A glutamate on one strand of the target, an SH3b domain-containing protein from Moraxellaceae, is the most distinctive residue of this binding site: it lies among aromatic side chains and draws polar contacts from the framework, CDR2 and CDR3 of a nanobody. All structures and effects on binding described here come from computational prediction, and none is measured.

Target sequence: MKIKPLLAPTLTAIGLSMALAMPTTAFAQTCKVTDPTGTPLNARATPNGKVIGQVKNGTTVYVSEYDYDDKGRPWVLVFHARTDRYIGWVFREFISCY

Starting nanobody sequence: QLQLVESGGGLVQAGGSMRLSCAASGFTNIYSMGWHRQAPGKQRELVAKIIGDRTGYDDSVKGRFTISRDNTKNTVYLQMNSLKVEDTAVYYCAASLFKDDVYNQYWGQGTQVTVSS

Here is the predicted structure of the unmutated complex.
């Protein structure tokens, strides 16, 4: 059972992480890949695990799961918002939700 | 007493169909439900998810598998068509929710699906 506290109040840098606590009516919040380097973002099979693909910067995605890697860094499992295709786990810091 | 109970697994020939069910009891404010699978010697992998009215699939099953939900019974289904030997795995139902701003994920016991050629 992979149950982790994801929404500690100390996550001030994510700004919209409290949007993860809005699953009352509109359950899938739309987000964008915002990698500051502008390069494609690696998508992984598990948090910080094997790379299984890439997603272009600016791609619209939605989040289905939240987890941490073994170093305590936050990851999210995303799907492509237009096609509904599974993308994989991406580093939470490179996802902007609004 | 949150419970996820899978049913519907078993043996099927390649090219056949099977429907898995997952009944969720005791849950409120479910964020997502879905199916994962684990083949021998592999890591557990996502198969399909339902989040609100959106459904998403792994590429290996898209077009063959359909996830659906019965809103009146709090039950999620996985219709699996055109089954292949590589679909052989233990299939786990998962449900995720936020409680007091804490994300939690719950898993069923798993049901074996075996696809024979």
């Amino acid at each position: 059972m992979k149950i982790k506290p994801l929404l500690a109040p100390t996550l001030t840098a994510i700004g919209l992480s409290m949007a993860l606590a809005m699953p009352t009516t509109a359950f899938a919040q739309t987000c964008k890949v915002t990698d500051p380097t502008g390069t494609p973002l690696n998508a992984r099979a598990t948090p910080n695990g094997k790379v299984i693909g890439q997603v272009k910067n600016g791609t619209t995605v939605y989040v289905s799961e939240y987890d941490y890697d073994d170093k305590g860094r936050p990851w999210v499992l995303v799907f492509h918002a237009r096609t509904d295709r599974y993308i994989g786990w991406v580093f939470r810091e490179f996802i902007s939700c609004y | 007493q949150l419970q996820l109970v899978e049913s519907g697994g078993g043996l099927v020939q390649a090219g056949g169909s099977m429907r898995l069910s997952c009944a969720a009891s005791g849950f409120t404010n479910i964020y997502s439900m879905g199916w994962h699978r684990q083949a021998p010697g592999k890591q557990r992998e996502l198969v399909a998810k339902i989040i609100g009215d959106r459904t998403g699939y792994d590429d290996s099953v898209k077009g063959r598998f359909t996830i659906s939900r019965d809103n009146t019974k709090n039950t999620v289904y996985l219709q699996m068509n055109s089954l292949k030997v590589e679909d052989t795995a233990v299939y786990y139902c998962a449900a995720s929710l936020f409680k007091d701003d804490v994300y939690n994920q719950y898993w069923g016991q798993g049901t074996q699906v075996t696809v024979s050629s």

Numbering is sequential along each chain and follows no antibody scheme. The glutamate, Glu65, forms a salt bridge with binder Lys49 and hydrogen bonds with binder His36 and Gln105. Each variant is compared with its parent, the best design up to that point.

D101M, in CDR3, leaves predicted binding about the same. Asp101 only grazes target Ala21, so there is little contact to lose. The variant cannot be placed reliably on the target, and the parent is kept.

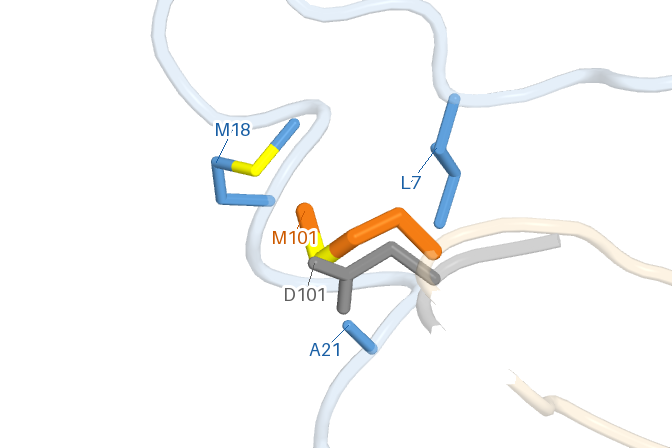
D101M is overlaid on the parent's pose near target Leu7, Met18 and Ala21, with the old side chain gray, the new one orange and target residues blue. Throughout, dashed lines are the polar contacts of just the one model drawn; a bond that most other predictions lack is treated as absent in the text.

D58W, in CDR2, comes out about level with the parent in the prediction. Asp58 rests against target Tyr86. Tryptophan could in principle stack on that ring, but its position is uncertain, and the mutation is not retained.

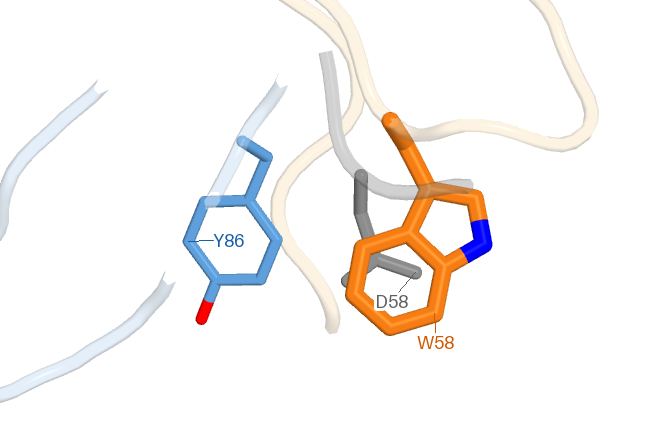
D58W is shown beside target Tyr86.

N104Y, in CDR3, is predicted to weaken binding. Asn104 has no persistent contact with the target and the tyrosine variant has no dependable pose, so the contacts do not explain the loss.

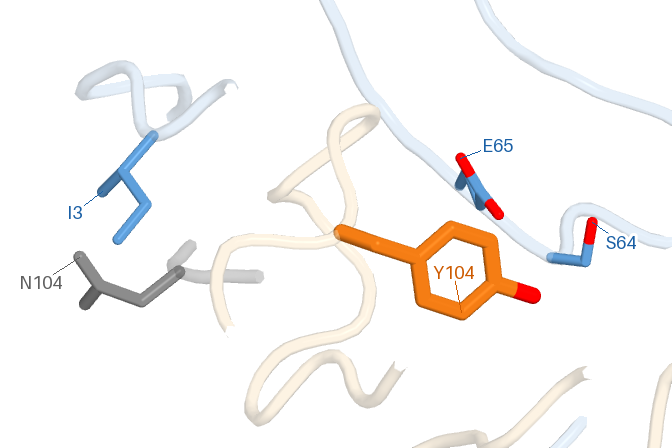
N104Y is overlaid on the parent's pose near target Ile3, Ser64 and Glu65.

N104M also comes out behind in the prediction, again without a well-defined placement. Since both an aromatic and a flexible hydrophobic replacement fall short, the smaller, polar asparagine may help shape CDR3.

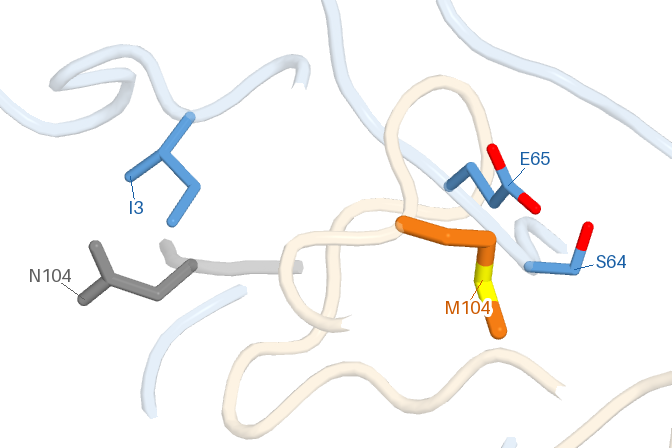
N104M is overlaid on the parent's pose near target Ile3, Ser64 and Glu65.

F98M, in CDR3, is computed to be roughly neutral. Phe98 lies against target Pro23 and Tyr66, whereas methionine, in a shifted pose, keeps only Tyr66. Hydrophobic contact with that tyrosine may be sufficient here. The parent keeps Phe98.

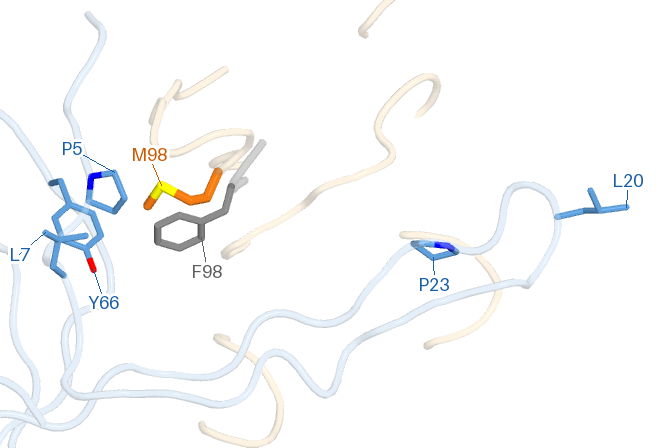
F98M is shown with target Pro23, Tyr66 and their neighbors.

With Y31D, in CDR1, predicted binding is weaker. Tyr31 hydrogen bonds to the backbone of target Val63 and sits against Ser64 and Tyr66. The variant's pose is unresolved, but a short, charged aspartate probably lacks both the reach and the packing surface of the phenol ring.

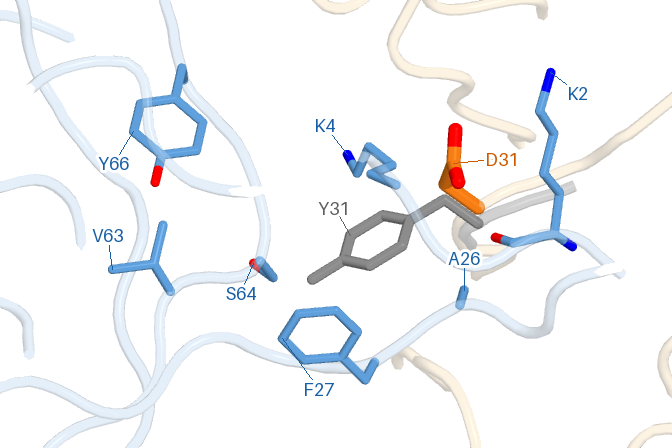
Y31D is shown with target residues including Val63, Ser64 and Tyr66.

Y103T, in CDR3, is predicted to impair binding. The ring of Tyr103 covers part of target Glu65 and Tyr66. Threonine is likely too small to do the same, although the model gives no trustworthy arrangement to confirm this.

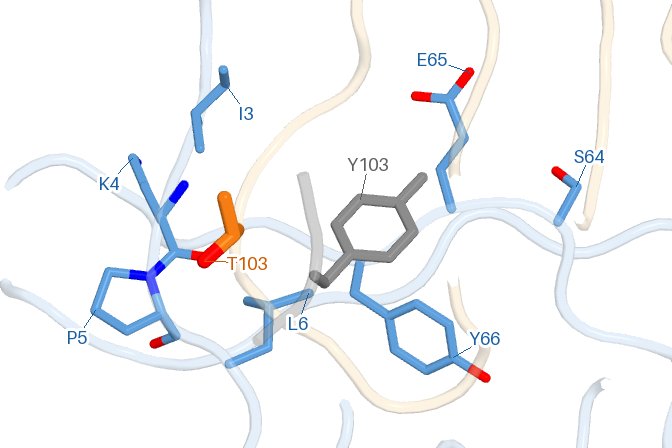
Y103T is overlaid on the parent's pose with target residues including Ser64, Glu65 and Tyr66.

T55I, in CDR2, is predicted to strengthen binding greatly and is carried forward. Thr55 only brushes target Tyr62 and Asp84, while Ile55 hydrogen bonds to Tyr62 through its own backbone. The pose shifts as well. Binder Tyr31 gains packing against target Ala28 and a hydrogen bond to the Gln29 backbone, and binder Ile51 reaches target Phe79. In exchange, binder Lys49 and Lys62 lose their packing against target Glu65 and Arg85, respectively. Because the new bond at position 55 involves the main chain, the nonpolar side chain probably acts indirectly, by changing how CDR2 settles onto the target.

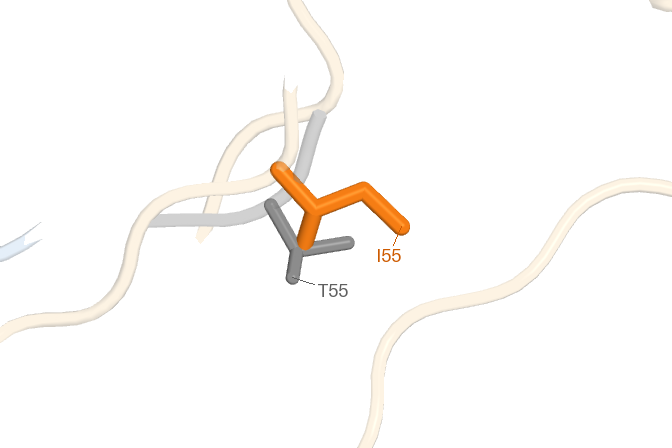
T55I is shown with no target residue close enough to be drawn.

R54H, in CDR2, is computed to be unfavorable relative to the new parent. Arg54 lies along target Ala28 and Tyr62, hydrogen bonds to the Ala81 backbone and forms a salt bridge with Asp84. Histidine retains only the Tyr62 packing and a hydrogen bond to Asp84. As the pose moves, binder Phe98 picks up target Gln29, but binder Ile51 leaves Phe79 and binder Asp53 loses its hold on Phe27 and Ala28. The length and positive charge of arginine appear better suited to the target loop that carries Asp84.

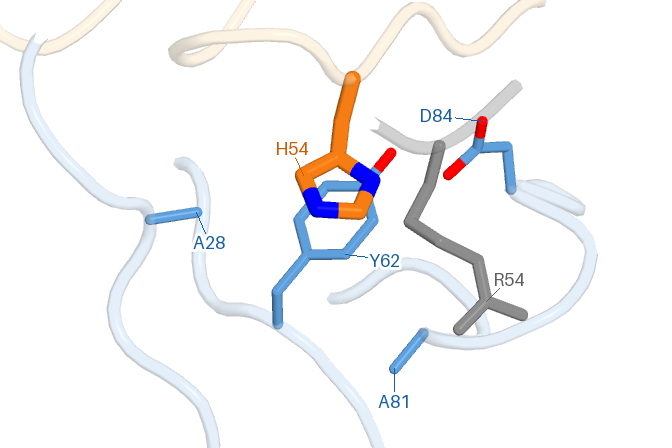
R54H is shown with target Ala28, Tyr62, Ala81 and Asp84.

G56E, in CDR2, comes out far behind in the prediction. Gly56 makes only glancing contact with target Tyr62, Phe79 and Asp84, and no reliable pose emerges for the variant. A glutamate could crowd the aromatic rings, repel Asp84 or disturb a backbone conformation that glycine allows.

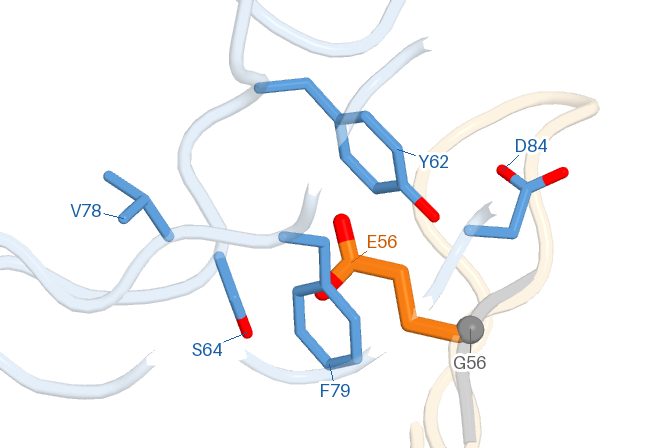
G56E is overlaid on the parent's pose with target residues including Tyr62, Phe79 and Asp84.

D53T, in CDR2, is predicted to weaken binding. Asp53 sits against target Phe27 and hydrogen bonds to the backbone of Ala28, a natural role for a short carboxylate facing a main-chain amide. Threonine keeps no stable target contact, and binder Ile51 also loses target Phe79.

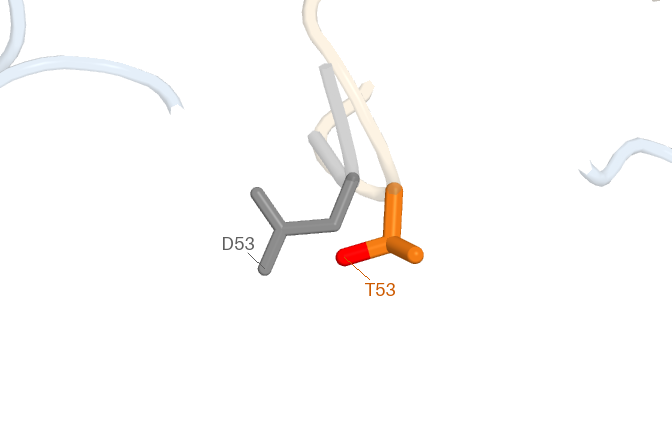
D53T is shown with the parent overlaid on the variant's pose and no target residue close enough to be drawn.

With D53G, predicted binding is much weaker. Glycine gives up the contacts with target Phe27 and Ala28, and binder Tyr31 loses its bond to the target Gln29 backbone, although binder Lys49 regains packing against Glu65. Added loop flexibility may explain why glycine costs more than threonine.

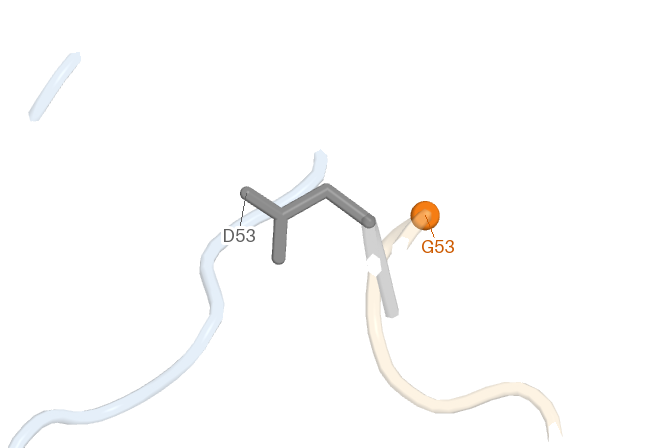
D53G is shown with the parent overlaid on the variant's pose and no target residue close enough to be drawn.

D53Y is computed to be strongly unfavorable. In a shifted pose, the tyrosine meets target Thr25 in place of Phe27 and Ala28. Binder Tyr31, Ile51 and Arg54 lose their contacts with target Gln29, Phe79 and Ala28, respectively. The ring seems too bulky to fit where the aspartate sits.

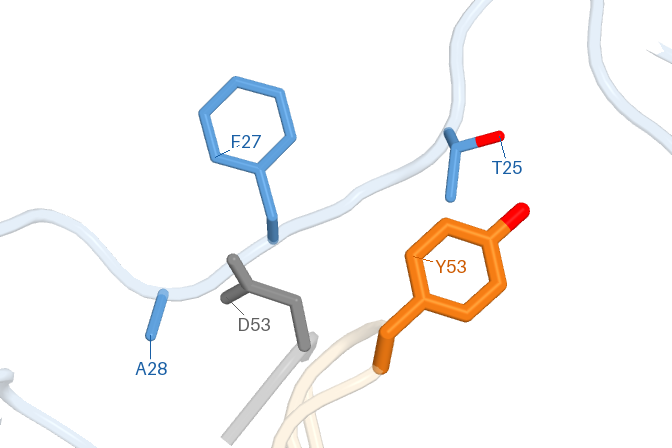
D53Y is shown with target Thr25, Phe27 and Ala28.

R54E is predicted to impair binding severely. It reverses the charge of the side chain that pairs with target Asp84 and removes the hydrogen bond donor for the Ala81 backbone. The variant's placement is too uncertain to assign contacts, but repulsion between the two carboxylates could explain why glutamate fares worse than histidine.

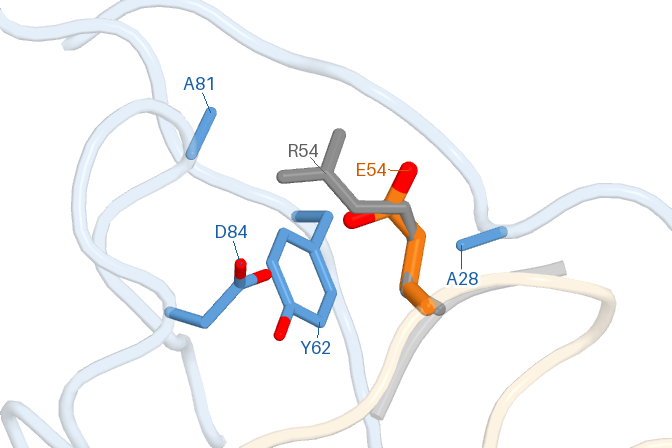
R54E is overlaid on the parent's pose with target Ala28, Tyr62, Ala81 and Asp84.

G52R, in CDR2, is predicted to improve binding and joins T55I in the parent. Gly52 scarcely reaches target Ala26, Phe27 and Ala28, whereas arginine packs along this stretch and hydrogen bonds to the backbone of Thr25. No salt bridge appears, so the gain plausibly comes from a long side chain that covers the loop and ends in a hydrogen bond donor.

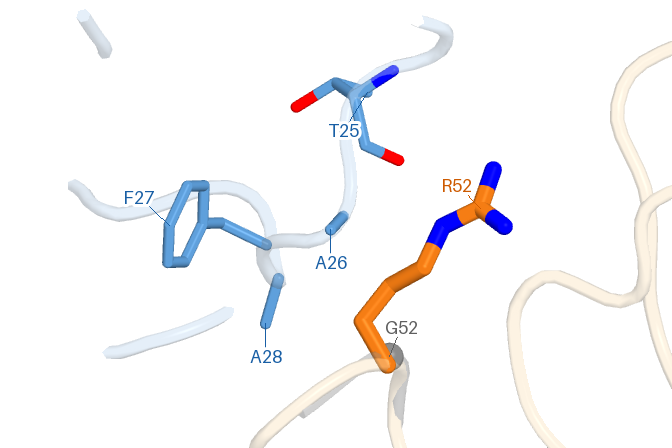
G52R is shown with target Thr25, Ala26, Phe27 and Ala28.

D53P comes out far behind this parent in the prediction. Proline still touches target Phe27 but lacks the aspartate's hydrogen bond to the Ala28 backbone. Binder Arg52 forms a main-chain bond to Ala28, yet no longer lies against Ala26 and Ala28. Every replacement of Asp53 forfeits the same hydrogen bond, which suggests a shared cause, and proline may also distort the loop.

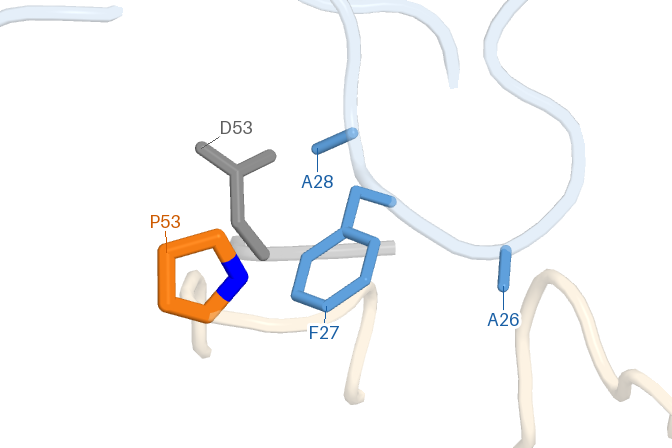
D53P is shown with target Ala26, Phe27 and Ala28.

The best design in the series is G52R/T55I. Its predicted binding is much stronger than that of the starting nanobody, and its interface is modeled with moderate confidence.

Final nanobody sequence: QLQLVESGGGLVQAGGSMRLSCAASGFTNIYSMGWHRQAPGKQRELVAKIIRDRIGYDDSVKGRFTISRDNTKNTVYLQMNSLKVEDTAVYYCAASLFKDDVYNQYWGQGTQVTVSS

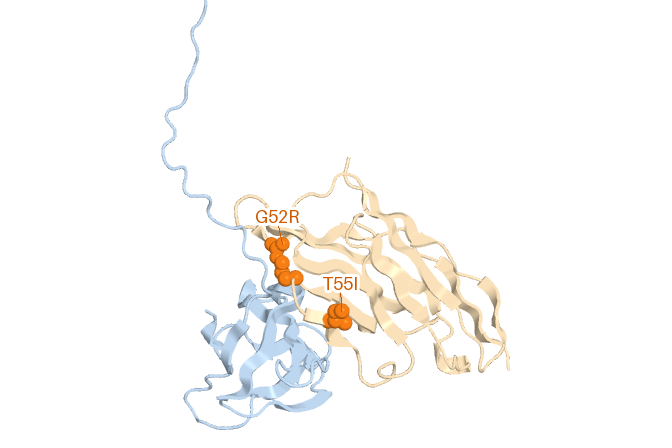
The whole final complex is shown with the target pale blue, the binder pale orange and the side chains of G52R/T55I as orange spheres.

Against this target, the predictions favor an interface carried largely by CDR2. They prefer a long hydrogen bond donor at binder position 52 and an aspartate at 53 for the target loop from Thr25 to Ala28, an arginine at 54 for target Asp84, isoleucine over threonine at 55, and glycine over glutamate at 56. Outside CDR2, they favor tyrosines at binder positions 31 and 103 along the target strand from Val63 to Tyr66, while phenylalanine and methionine serve about equally at 98. Binder His36, Lys49 and Gln105 keep their polar contacts with target Glu65, and binder Leu46 and Ile51 cover the neighboring aromatic rings, although no variant tests these five positions. The changes computed to be unfavorable, and so the ones to avoid, are negative charge at 54 or 56, histidine at 54, replacement of Asp53, short polar side chains at 31 or 103, and larger, more hydrophobic ones at 104.